# Recognition of a Thioredoxin Surface by a Helical Minibinder

The target was a thioredoxin from Lachnospiraceae, one of a family of small proteins that catalyze thiol–disulfide exchange.

Target sequence: MSVMKVTNSNYTQEVLESNVPVLIDFFADWCMPCKMFAPIVDEVAAAHEGKVKVVKINIDDDPELAQEYRVMSIPTLKLVDAKEVKGTNVGAMSKAELESWLLGHGVQL

Starting 68-residue minibinder: ENFLERLRRRLIYRITVYYLTNGLPDPAEYDERIEMARNGSPEEIIRWLRERGFEDFARAFERAYREQ

Predicted complex (target, then binder):
């Protein structure tokens, strides 16, 4: 299952109104580290469906959303729960690191 | 913030993220890119971006500018 793309049009529904924590992967098509990280994000999304909702935002499509989250380099992960940013990670991670990071921020996997 | 100001701010942000993610060769080149985004006419900005291979940035800026 691929990670859902979020834009301004579905952001409120998919992120703010989510019943589970949301992990946002900020990326752009020109970003090679983002492309290398995407399979890892996909694996975590598939392994933990129902425990964390994983979405991606293309900063070139929705720069205002990315700016509101203060994203200054990519890839950047933001963890959102109850309409609040619970964690930020700048740069890519291994699958094990990402799962540990989520656990450290209170996400039950 | 008027429409053109918003377009310039969006372009500045995208250039800045590109720079912070990929690095720029030198500070004078970064300053030139930001100065053009702030002060260039829309036509100058579009041409400038295309000349430097930023076709996707140029196309997005041009489309937004012409749809105002």
């Amino acid at each position: 299952m691929s990670v859902m793309k979020v834009t301004n049009s579905n952001y409120t529904q998919e992120v703010l109104e989510s019943n589970v924590p949301v992990l946002i992967d900020f990326f752009a098509d020109w970003c090679m580290p983002c492309k290398m990280f995407a399979p890892i994000v996909d694996e975590v999304a598939a392994a933990h469906e129902g425990k964390v909702k994983v979405v991606k935002i293309n900063i070139d499509d929705d720069p205002e959303l990315a700016q509101e989250y203060r994203v200054m380099s990519i890839p950047t992960l933001k963890l959102v729960d109850a309409k609040e940013v619970k964690g930020t990670n700048v740069g890519a991670m291994s699958k094990a690191e990402l799962e540990s990071w989520l656990l450290g921020h209170g996400v039950q996997l | 913030e008027n429409f053109l100001e918003r377009l310039r701010r969006r372009l500045i942000y995208r250039i800045t993220v590109y720079y912070l993610t990929n690095g720029l060769p030198d500070p004078a080149e970064y300053d030139e890119r930001i100065e053009m985004a702030r002060n260039g006419s829309p036509e100058e900005i579009i041409r400038w971006l295309r000349e430097r291979g930023f076709e996707d940035f140029a196309r997005a800026f041009e489309r937004a500018y012409r749809e105002q």

The target site combined nonpolar loop residues (Trp30, Ile59, Val71, Met72, Ile74) with an acidic loop residue, Asp60, and a helical stretch bearing Pro63, Glu64, Ala66 and Gln67. The binder met it mainly through helix 1, where Arg10 and Arg14 paired with the acids and Tyr13, Val17, Tyr18, Leu20 and Thr21 supplied packing. Phe57 contributed from helix 4.

All structures and binding effects were computed rather than measured, and may be mistaken. Each variant was made from, and compared with, the best design so far, called the template.

## 1. Tyr30→Leu

The predicted effect of Tyr30→Leu was roughly neutral for binding. Neither side chain made lasting contact with the target from this position in binder helix 2, so the starting design remained the template.

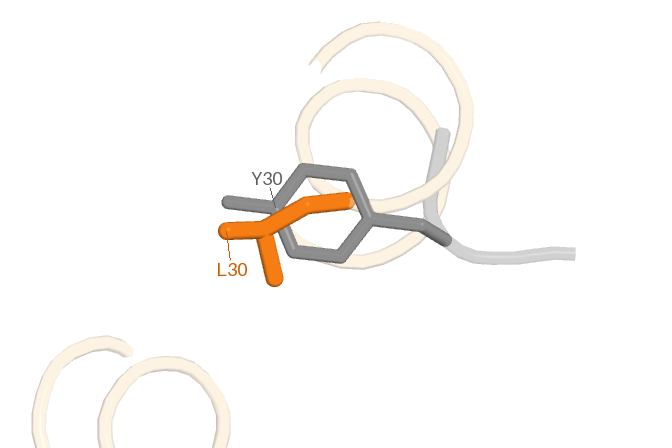
Tyr30→Leu, with the old side chain gray and the new one orange; target residues, blue in the close-ups, were too distant to be drawn here. Each close-up shows one of several predicted models, with close polar atoms joined by dashes; some don't hold up in repeat predictions, and the text doesn't count them.

## 2. Phe57→Trp

The Phe57→Trp variant was predicted to associate with the target more readily than the template. Phenylalanine had rested against target Trp30, whereas tryptophan lay against target Asp60 and hydrogen-bonded to it. Binder Arg14 also gained a hydrogen bond to that aspartate's backbone. The indole NH, a donor that phenylalanine lacks, plausibly suited this acidic spot. The variant became the template.

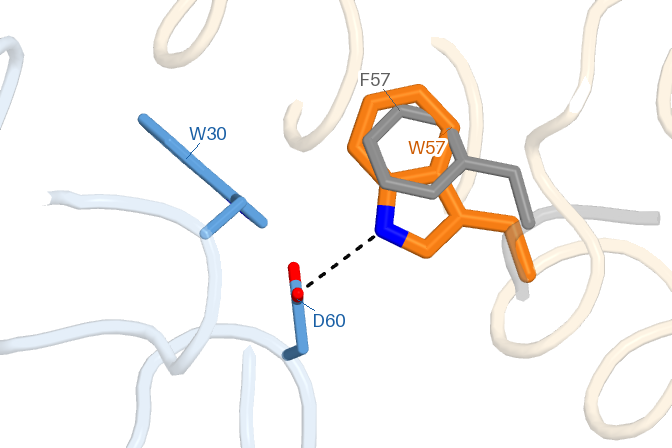
Phe57→Trp, with target Trp30 and Asp60.

## 3. Arg6→Asn

Arg6→Asn reduced the computed binding. Arg6, in binder helix 1, had formed a salt bridge with target Glu64, and the variant could not be placed reliably on the target. The lost charge was not necessarily the cause, since asparagine is also a poor helix former and may have unsettled the main binding helix. The template was retained.

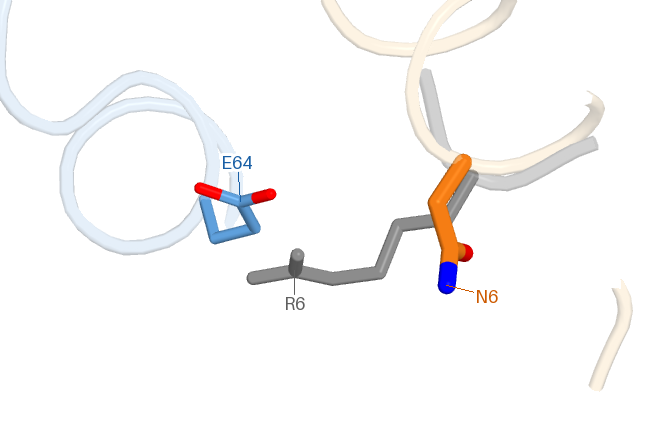
Arg6→Asn, with target Glu64.

## 4. Tyr13→Phe, Val17→Thr, Tyr18→Thr

With Tyr13→Phe, Val17→Thr and Tyr18→Thr, the binder ranked below the template in predicted binding. In helix 1, Tyr13 had hydrogen-bonded to the backbone of target Val71, Val17 had occupied the nonpolar patch, and Tyr18 had leaned on target Trp30. The variant had no dependable pose and was dropped. A missing hydroxyl, added polarity or a lost ring could each have contributed.

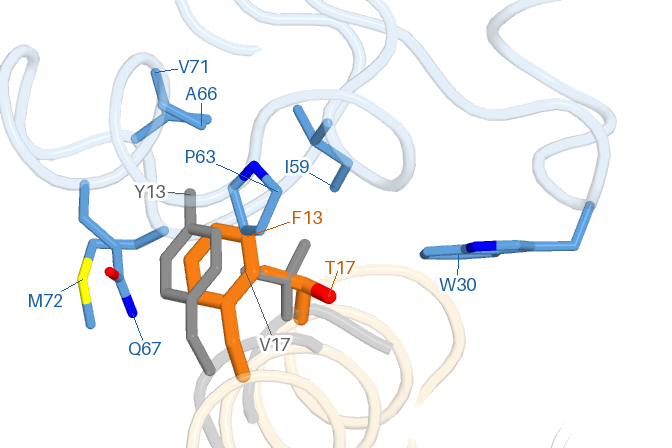
Tyr13→Phe and Val17→Thr, with target residues including Trp30, Ile59, Pro63 and Val71.

## 5. Arg6→Asp

The modelled effect of Arg6→Asp was unfavorable for binding. Arginine's pairing with target Glu64 was given up, and the binding geometry became uncertain. Like asparagine, aspartate is poorly suited to the middle of a helix, and it may also have repelled the glutamate. The replacement was not kept.

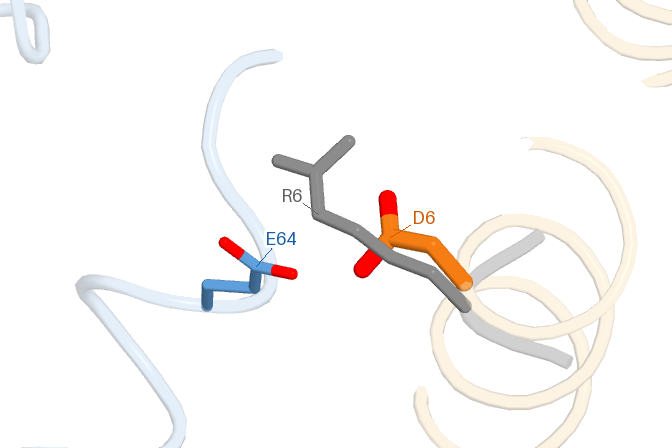
Arg6→Asp, with target Glu64.

## 6. Val17→Asn

The Val17→Asn variant was expected to bind less readily than the template. Valine had nestled among target Trp30, Ile59, Met72, Ser73 and Ile74, but no convincing complex emerged with asparagine. Burying an amide in this largely nonpolar patch probably cost hydration that the target could not repay. Valine stayed.

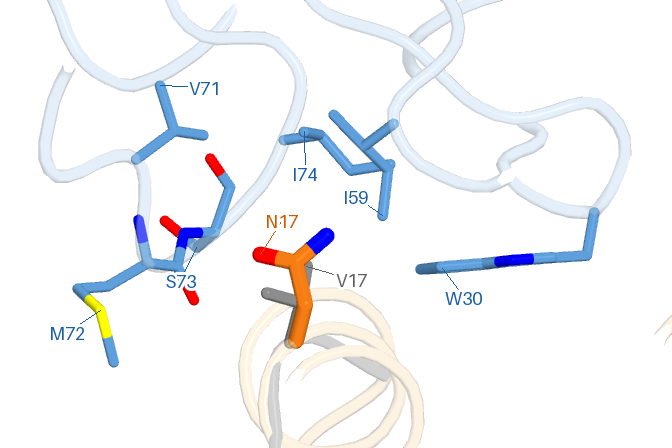
Val17→Asn laid onto the template's pose, with target residues including Trp30, Ile59, Met72 and Ile74.

## 7. Arg9→Gly, Arg10→Asn, Thr21→Ile

Together, Arg9→Gly, Arg10→Asn and Thr21→Ile weakened predicted binding. Binder Arg9 had only grazed target Glu64 and Gln67, but Arg10 had formed a salt bridge with that glutamate, and Thr21 had hydrogen-bonded to the backbone of target Ile74. The variant's placement was unresolved. Lost polar contacts or a loosened helix 1 were possible causes, and the template stood.

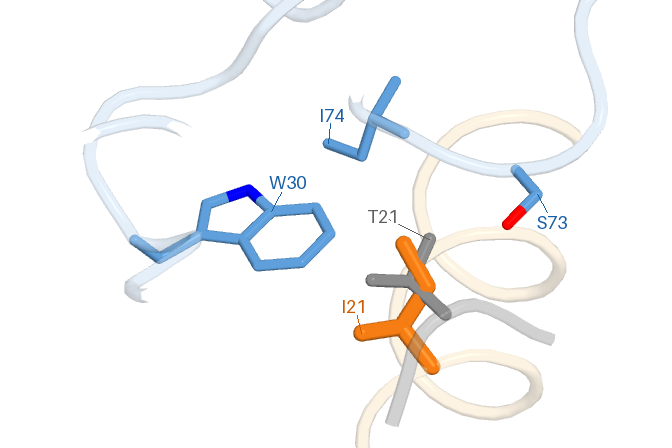
Thr21→Ile, with target Trp30, Ser73 and Ile74.

## 8. Tyr19→Phe, Leu20→Arg, Asn22→Met

With Tyr19→Phe, Leu20→Arg and Asn22→Met in helix 1, the binder ranked alongside the template in modelled binding. Position 19 still had no steady partner, arginine preserved leucine's packing against target Met72, and methionine settled on target Trp30. Binder Arg9 gained a salt bridge to target Glu64 and binder Tyr13 reached target Ile59, while binder Trp57 lost its packing against target Asp60. Gains and losses may have cancelled, and the template was unchanged.

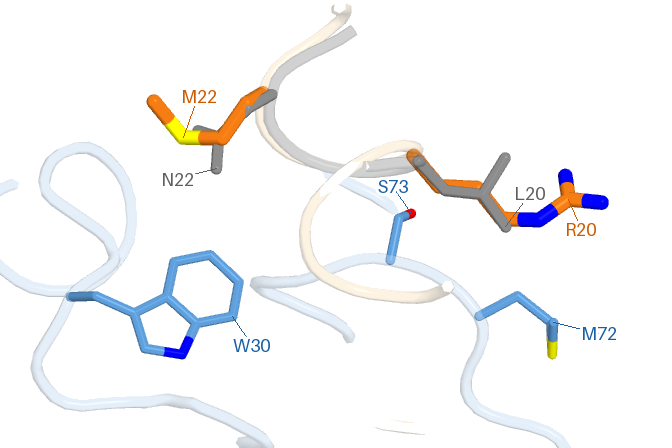
Leu20→Arg and Asn22→Met, with target Trp30, Met72 and Ser73.

## 9. Arg6→Leu, Ser41→Thr, Asp56→His

The computed effect of Arg6→Leu, Ser41→Thr and Asp56→His was favorable for binding. Leucine merely brushed target Glu64, so the earlier salt bridge appeared dispensable. In helix 4, histidine made glancing new contact with target Trp30 and Asp60, while loop position 41 remained unengaged. Binder Tyr13 gained packing against target Ile59.

Leucine may have supported the helix better than asparagine or aspartate, and removing binder Asp56 may have eased repulsion from the acidic site, but neither effect was isolated. All three replacements entered the template.

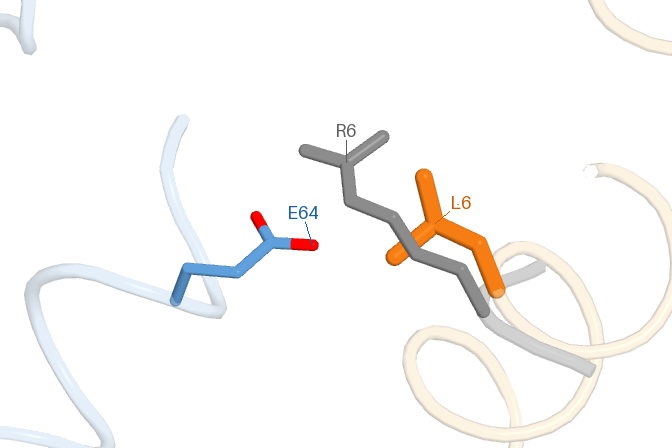
Arg6→Leu, with target Glu64.

## 10. Tyr13→Phe, Arg14→Leu, Thr21→Ala

The variant carrying Tyr13→Phe, Arg14→Leu and Thr21→Ala was predicted to associate far less readily than the template. The original residues had hydrogen-bonded to the target backbone at Val71, Asp60 and Ile74, respectively, and the arginine had also paired with the aspartate's charge. None of the new side chains could make such bonds, which probably explained the lack of a credible pose. The variant was discarded.

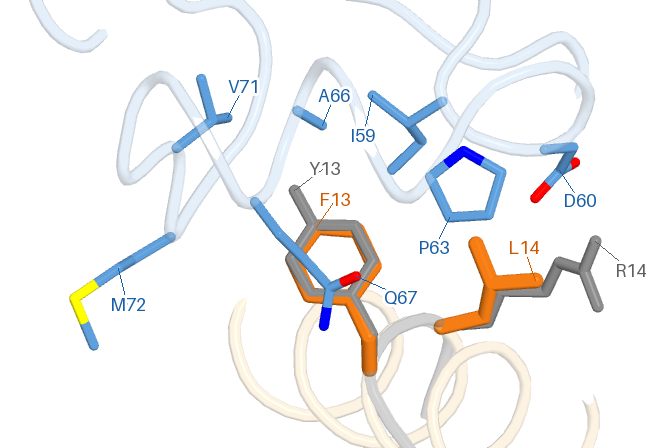
Tyr13→Phe and Arg14→Leu, with target residues including Asp60, Pro63 and Val71.

## 11. Val17→Trp

Val17→Trp greatly reduced modelled binding. Valine had fitted between target Trp30, Ile59 and the Met72–Ile74 loop, whereas tryptophan gave no well-defined complex. The indole was probably too large. Taken with the asparagine result, this suggested a site selective for both size and nonpolar character. Valine was retained.

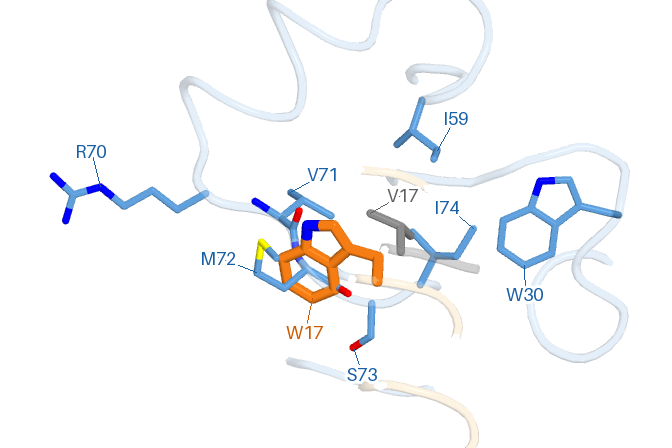
Val17→Trp laid onto the template's pose, with target residues including Trp30, Ile59, Met72 and Ile74.

## 12. Glu32→Ala, Arg33→Leu, Met36→Lys

With Glu32→Ala, Arg33→Leu and Met36→Lys, the binder ranked above the template in predicted binding. These helix 2 positions made no persistent target contact before or after, so the contacts did not explain the gain. An effect on the binder's own fold was conceivable. The variant became the template.

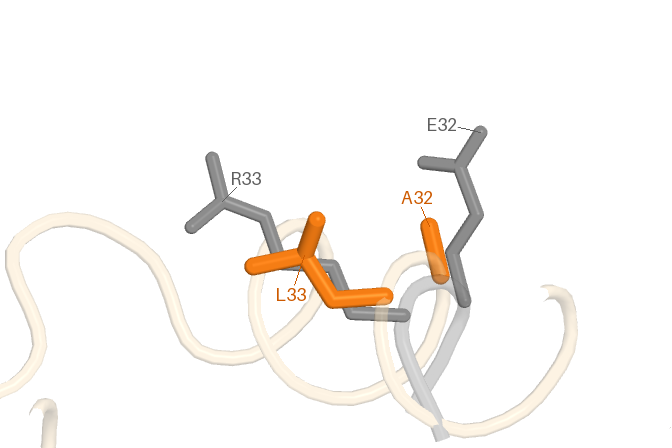
Glu32→Ala and Arg33→Leu, with no target residue near enough to be drawn.

## 13. Asn22→Met

The expected effect of Asn22→Met alone was essentially neutral for binding. Methionine lay against target Trp30, which asparagine had scarcely reached, but the added nonpolar contact brought no evident benefit. The template kept its asparagine.

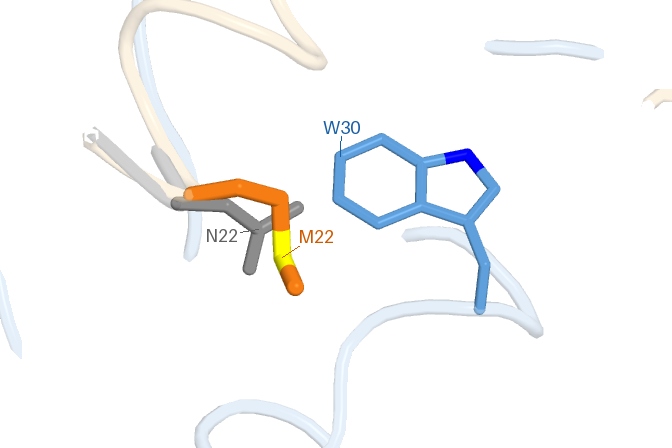
Asn22→Met, with target Trp30.

## 14. Tyr18→Leu

The Tyr18→Leu variant was computed to bind far less readily than the template. Tyrosine had rested on target Trp30, and with leucine the binder found no reliable position. Hydrophobicity alone seemed insufficient, perhaps because a flat aromatic ring matched the indole better than a branched chain did. Tyrosine stayed.

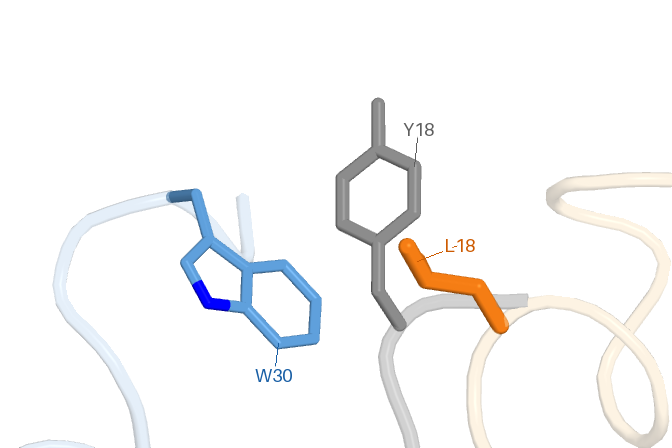
Tyr18→Leu laid onto the template's pose, with target Trp30.

## 15. Tyr13→Trp, Tyr18→Ala, Asn22→Gln

Tyr13→Trp, Tyr18→Ala and Asn22→Gln sharply lowered predicted binding. Binder Tyr13 had fitted against target Ile59, Pro63, Ala66 and Gln67, where a larger ring may have been crowded. Alanine removed the ring that met target Trp30, which binder Asn22 had only skimmed. The pose was uncertain and the contributions could not be separated. None was carried forward.

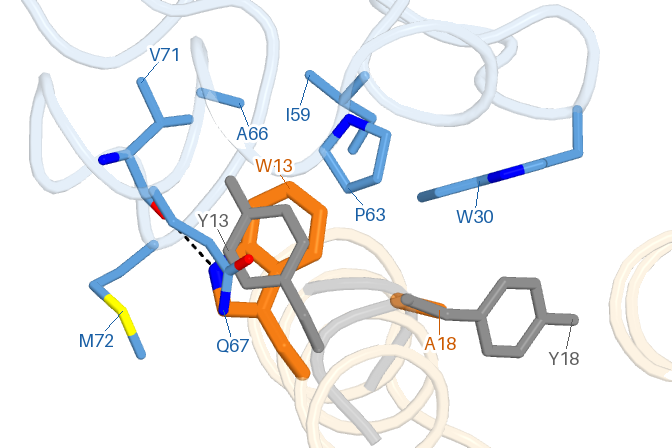
Tyr13→Trp and Tyr18→Ala, with target residues including Trp30, Pro63, Ala66 and Gln67.

## 16. Tyr13→Phe, Arg14→Tyr, Leu20→Gln

With Tyr13→Phe, Arg14→Tyr and Leu20→Gln, the binder fell below the template in computed binding. Phenylalanine preserved the ring packing but lost the hydrogen bond to target Val71. The new tyrosine packed against target Asp60 and Pro63 and kept the backbone hydrogen bond, though not the salt bridge. Glutamine only grazed target Met72 and Ser73, giving up leucine's closer contact with the methionine. A new hydrogen bond from binder Arg9 to target Gln67 apparently did not compensate, and the template stood.

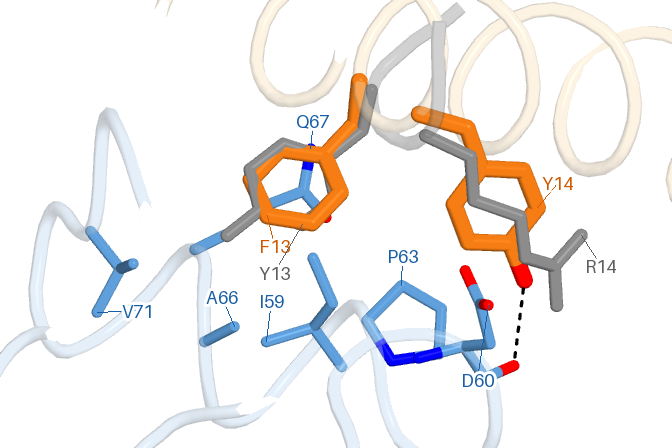
Tyr13→Phe and Arg14→Tyr, with target residues including Asp60, Pro63, Gln67 and Val71.

## 17. Arg10→Ser

The predicted effect of Arg10→Ser was strongly unfavorable for binding. Arginine had lain along target Pro63 and Glu64 and formed a salt bridge with the latter. Short, uncharged serine could presumably supply neither interaction, and no trustworthy pose was obtained. Arginine was retained.

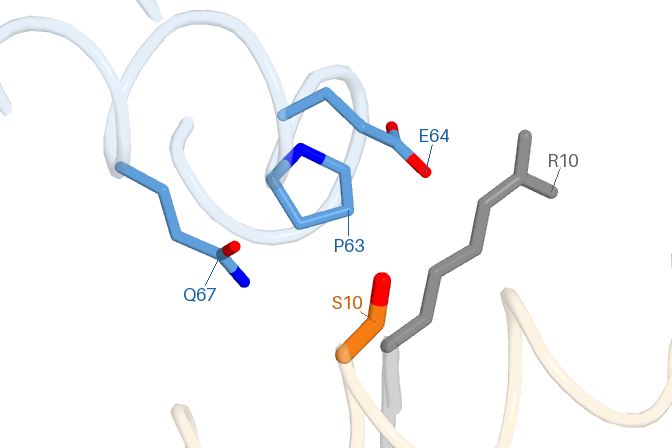
Arg10→Ser laid onto the template's pose, with target Pro63, Glu64 and Gln67.

## 18. Ala60→Leu

The Ala60→Leu variant was expected to associate more readily than the template. Alanine, in binder helix 4, had made no stable contact, whereas leucine packed against target Asp60. The longer side chain probably filled a gap at the rim of the interface. This variant became the template.

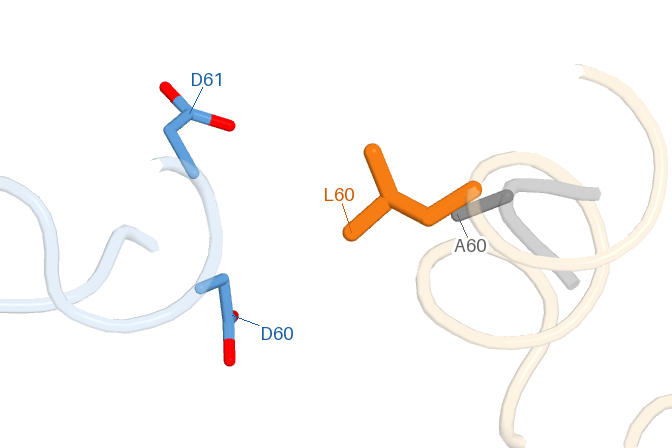
Binder Ala60→Leu, with target Asp60 and Asp61.

## 19. Arg10→Tyr, Asn39→His, Arg52→Asn

Arg10→Tyr, Asn39→His and Arg52→Asn greatly diminished modelled binding, and left the complex poorly defined. Binder Asn39 in helix 2 and Arg52 in helix 3 had had no regular target partners. Loss of the salt bridge from binder Arg10 to target Glu64 was a plausible cause, consistent with the serine variant, although it was not isolated here. The template was kept.

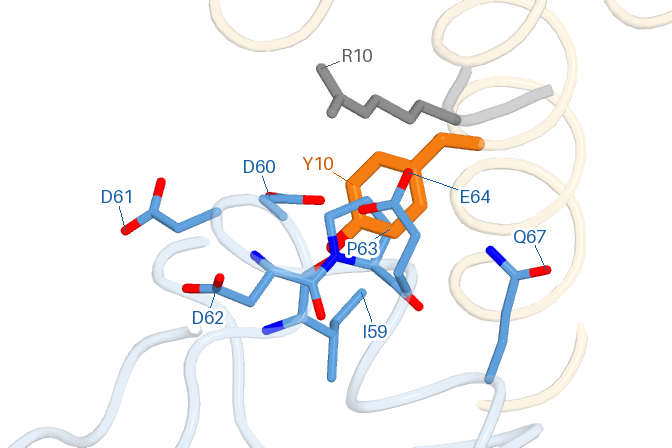
Arg10→Tyr laid onto the template's pose, with target residues including Asp60, Pro63, Glu64 and Gln67.

## The resulting design

The best design was variant 18, which carried Arg6→Leu, Glu32→Ala, Arg33→Leu, Met36→Lys, Ser41→Thr, Asp56→His, Phe57→Trp and Ala60→Leu. It ranked far above the starting design in predicted binding, and its interface was modelled with confidence.

Final sequence: ENFLELLRRRLIYRITVYYLTNGLPDPAEYDALIEKARNGTPEEIIRWLRERGFEHWARLFERAYREQ

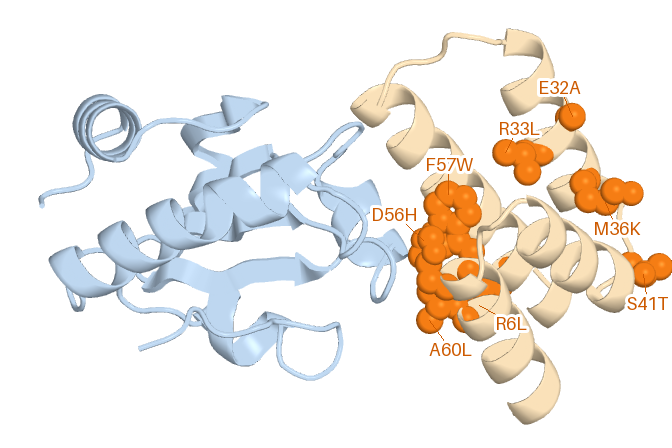
The final complex, with the target pale blue, the binder pale orange and the side chains that differed from the start as orange spheres.

## What the target favored

The predictions favored keeping the binding face of helix 1 intact. Binder Arg10 supplied a long, positive side chain for target Glu64, and Val17 a small, nonpolar one for the patch around target Ile59 and Ile74. Binder Tyr18 offered an aromatic partner to target Trp30. Single replacements supported each of these preferences.

Evidence for the rest of that face came only from combined replacements. It favored binder Tyr13, Arg14 and Thr21, each joining packing with a hydrogen bond to the target backbone. Binder position 20 appeared to accept leucine or arginine against target Met72.

Helix 4 offered room for predicted gains around target Asp60, through a hydrogen-bonding tryptophan at binder position 57 and a leucine at position 60. Binder His56 ended up against target Trp30, although its own contribution was never isolated.

The predictions disfavored polarity or bulk at binder position 17, removal of the ring at 18, loss of arginine at 10, and the poor helix formers asparagine and aspartate at 6. They also weighed heavily against stripping the polar groups from positions 13, 14 and 21 together.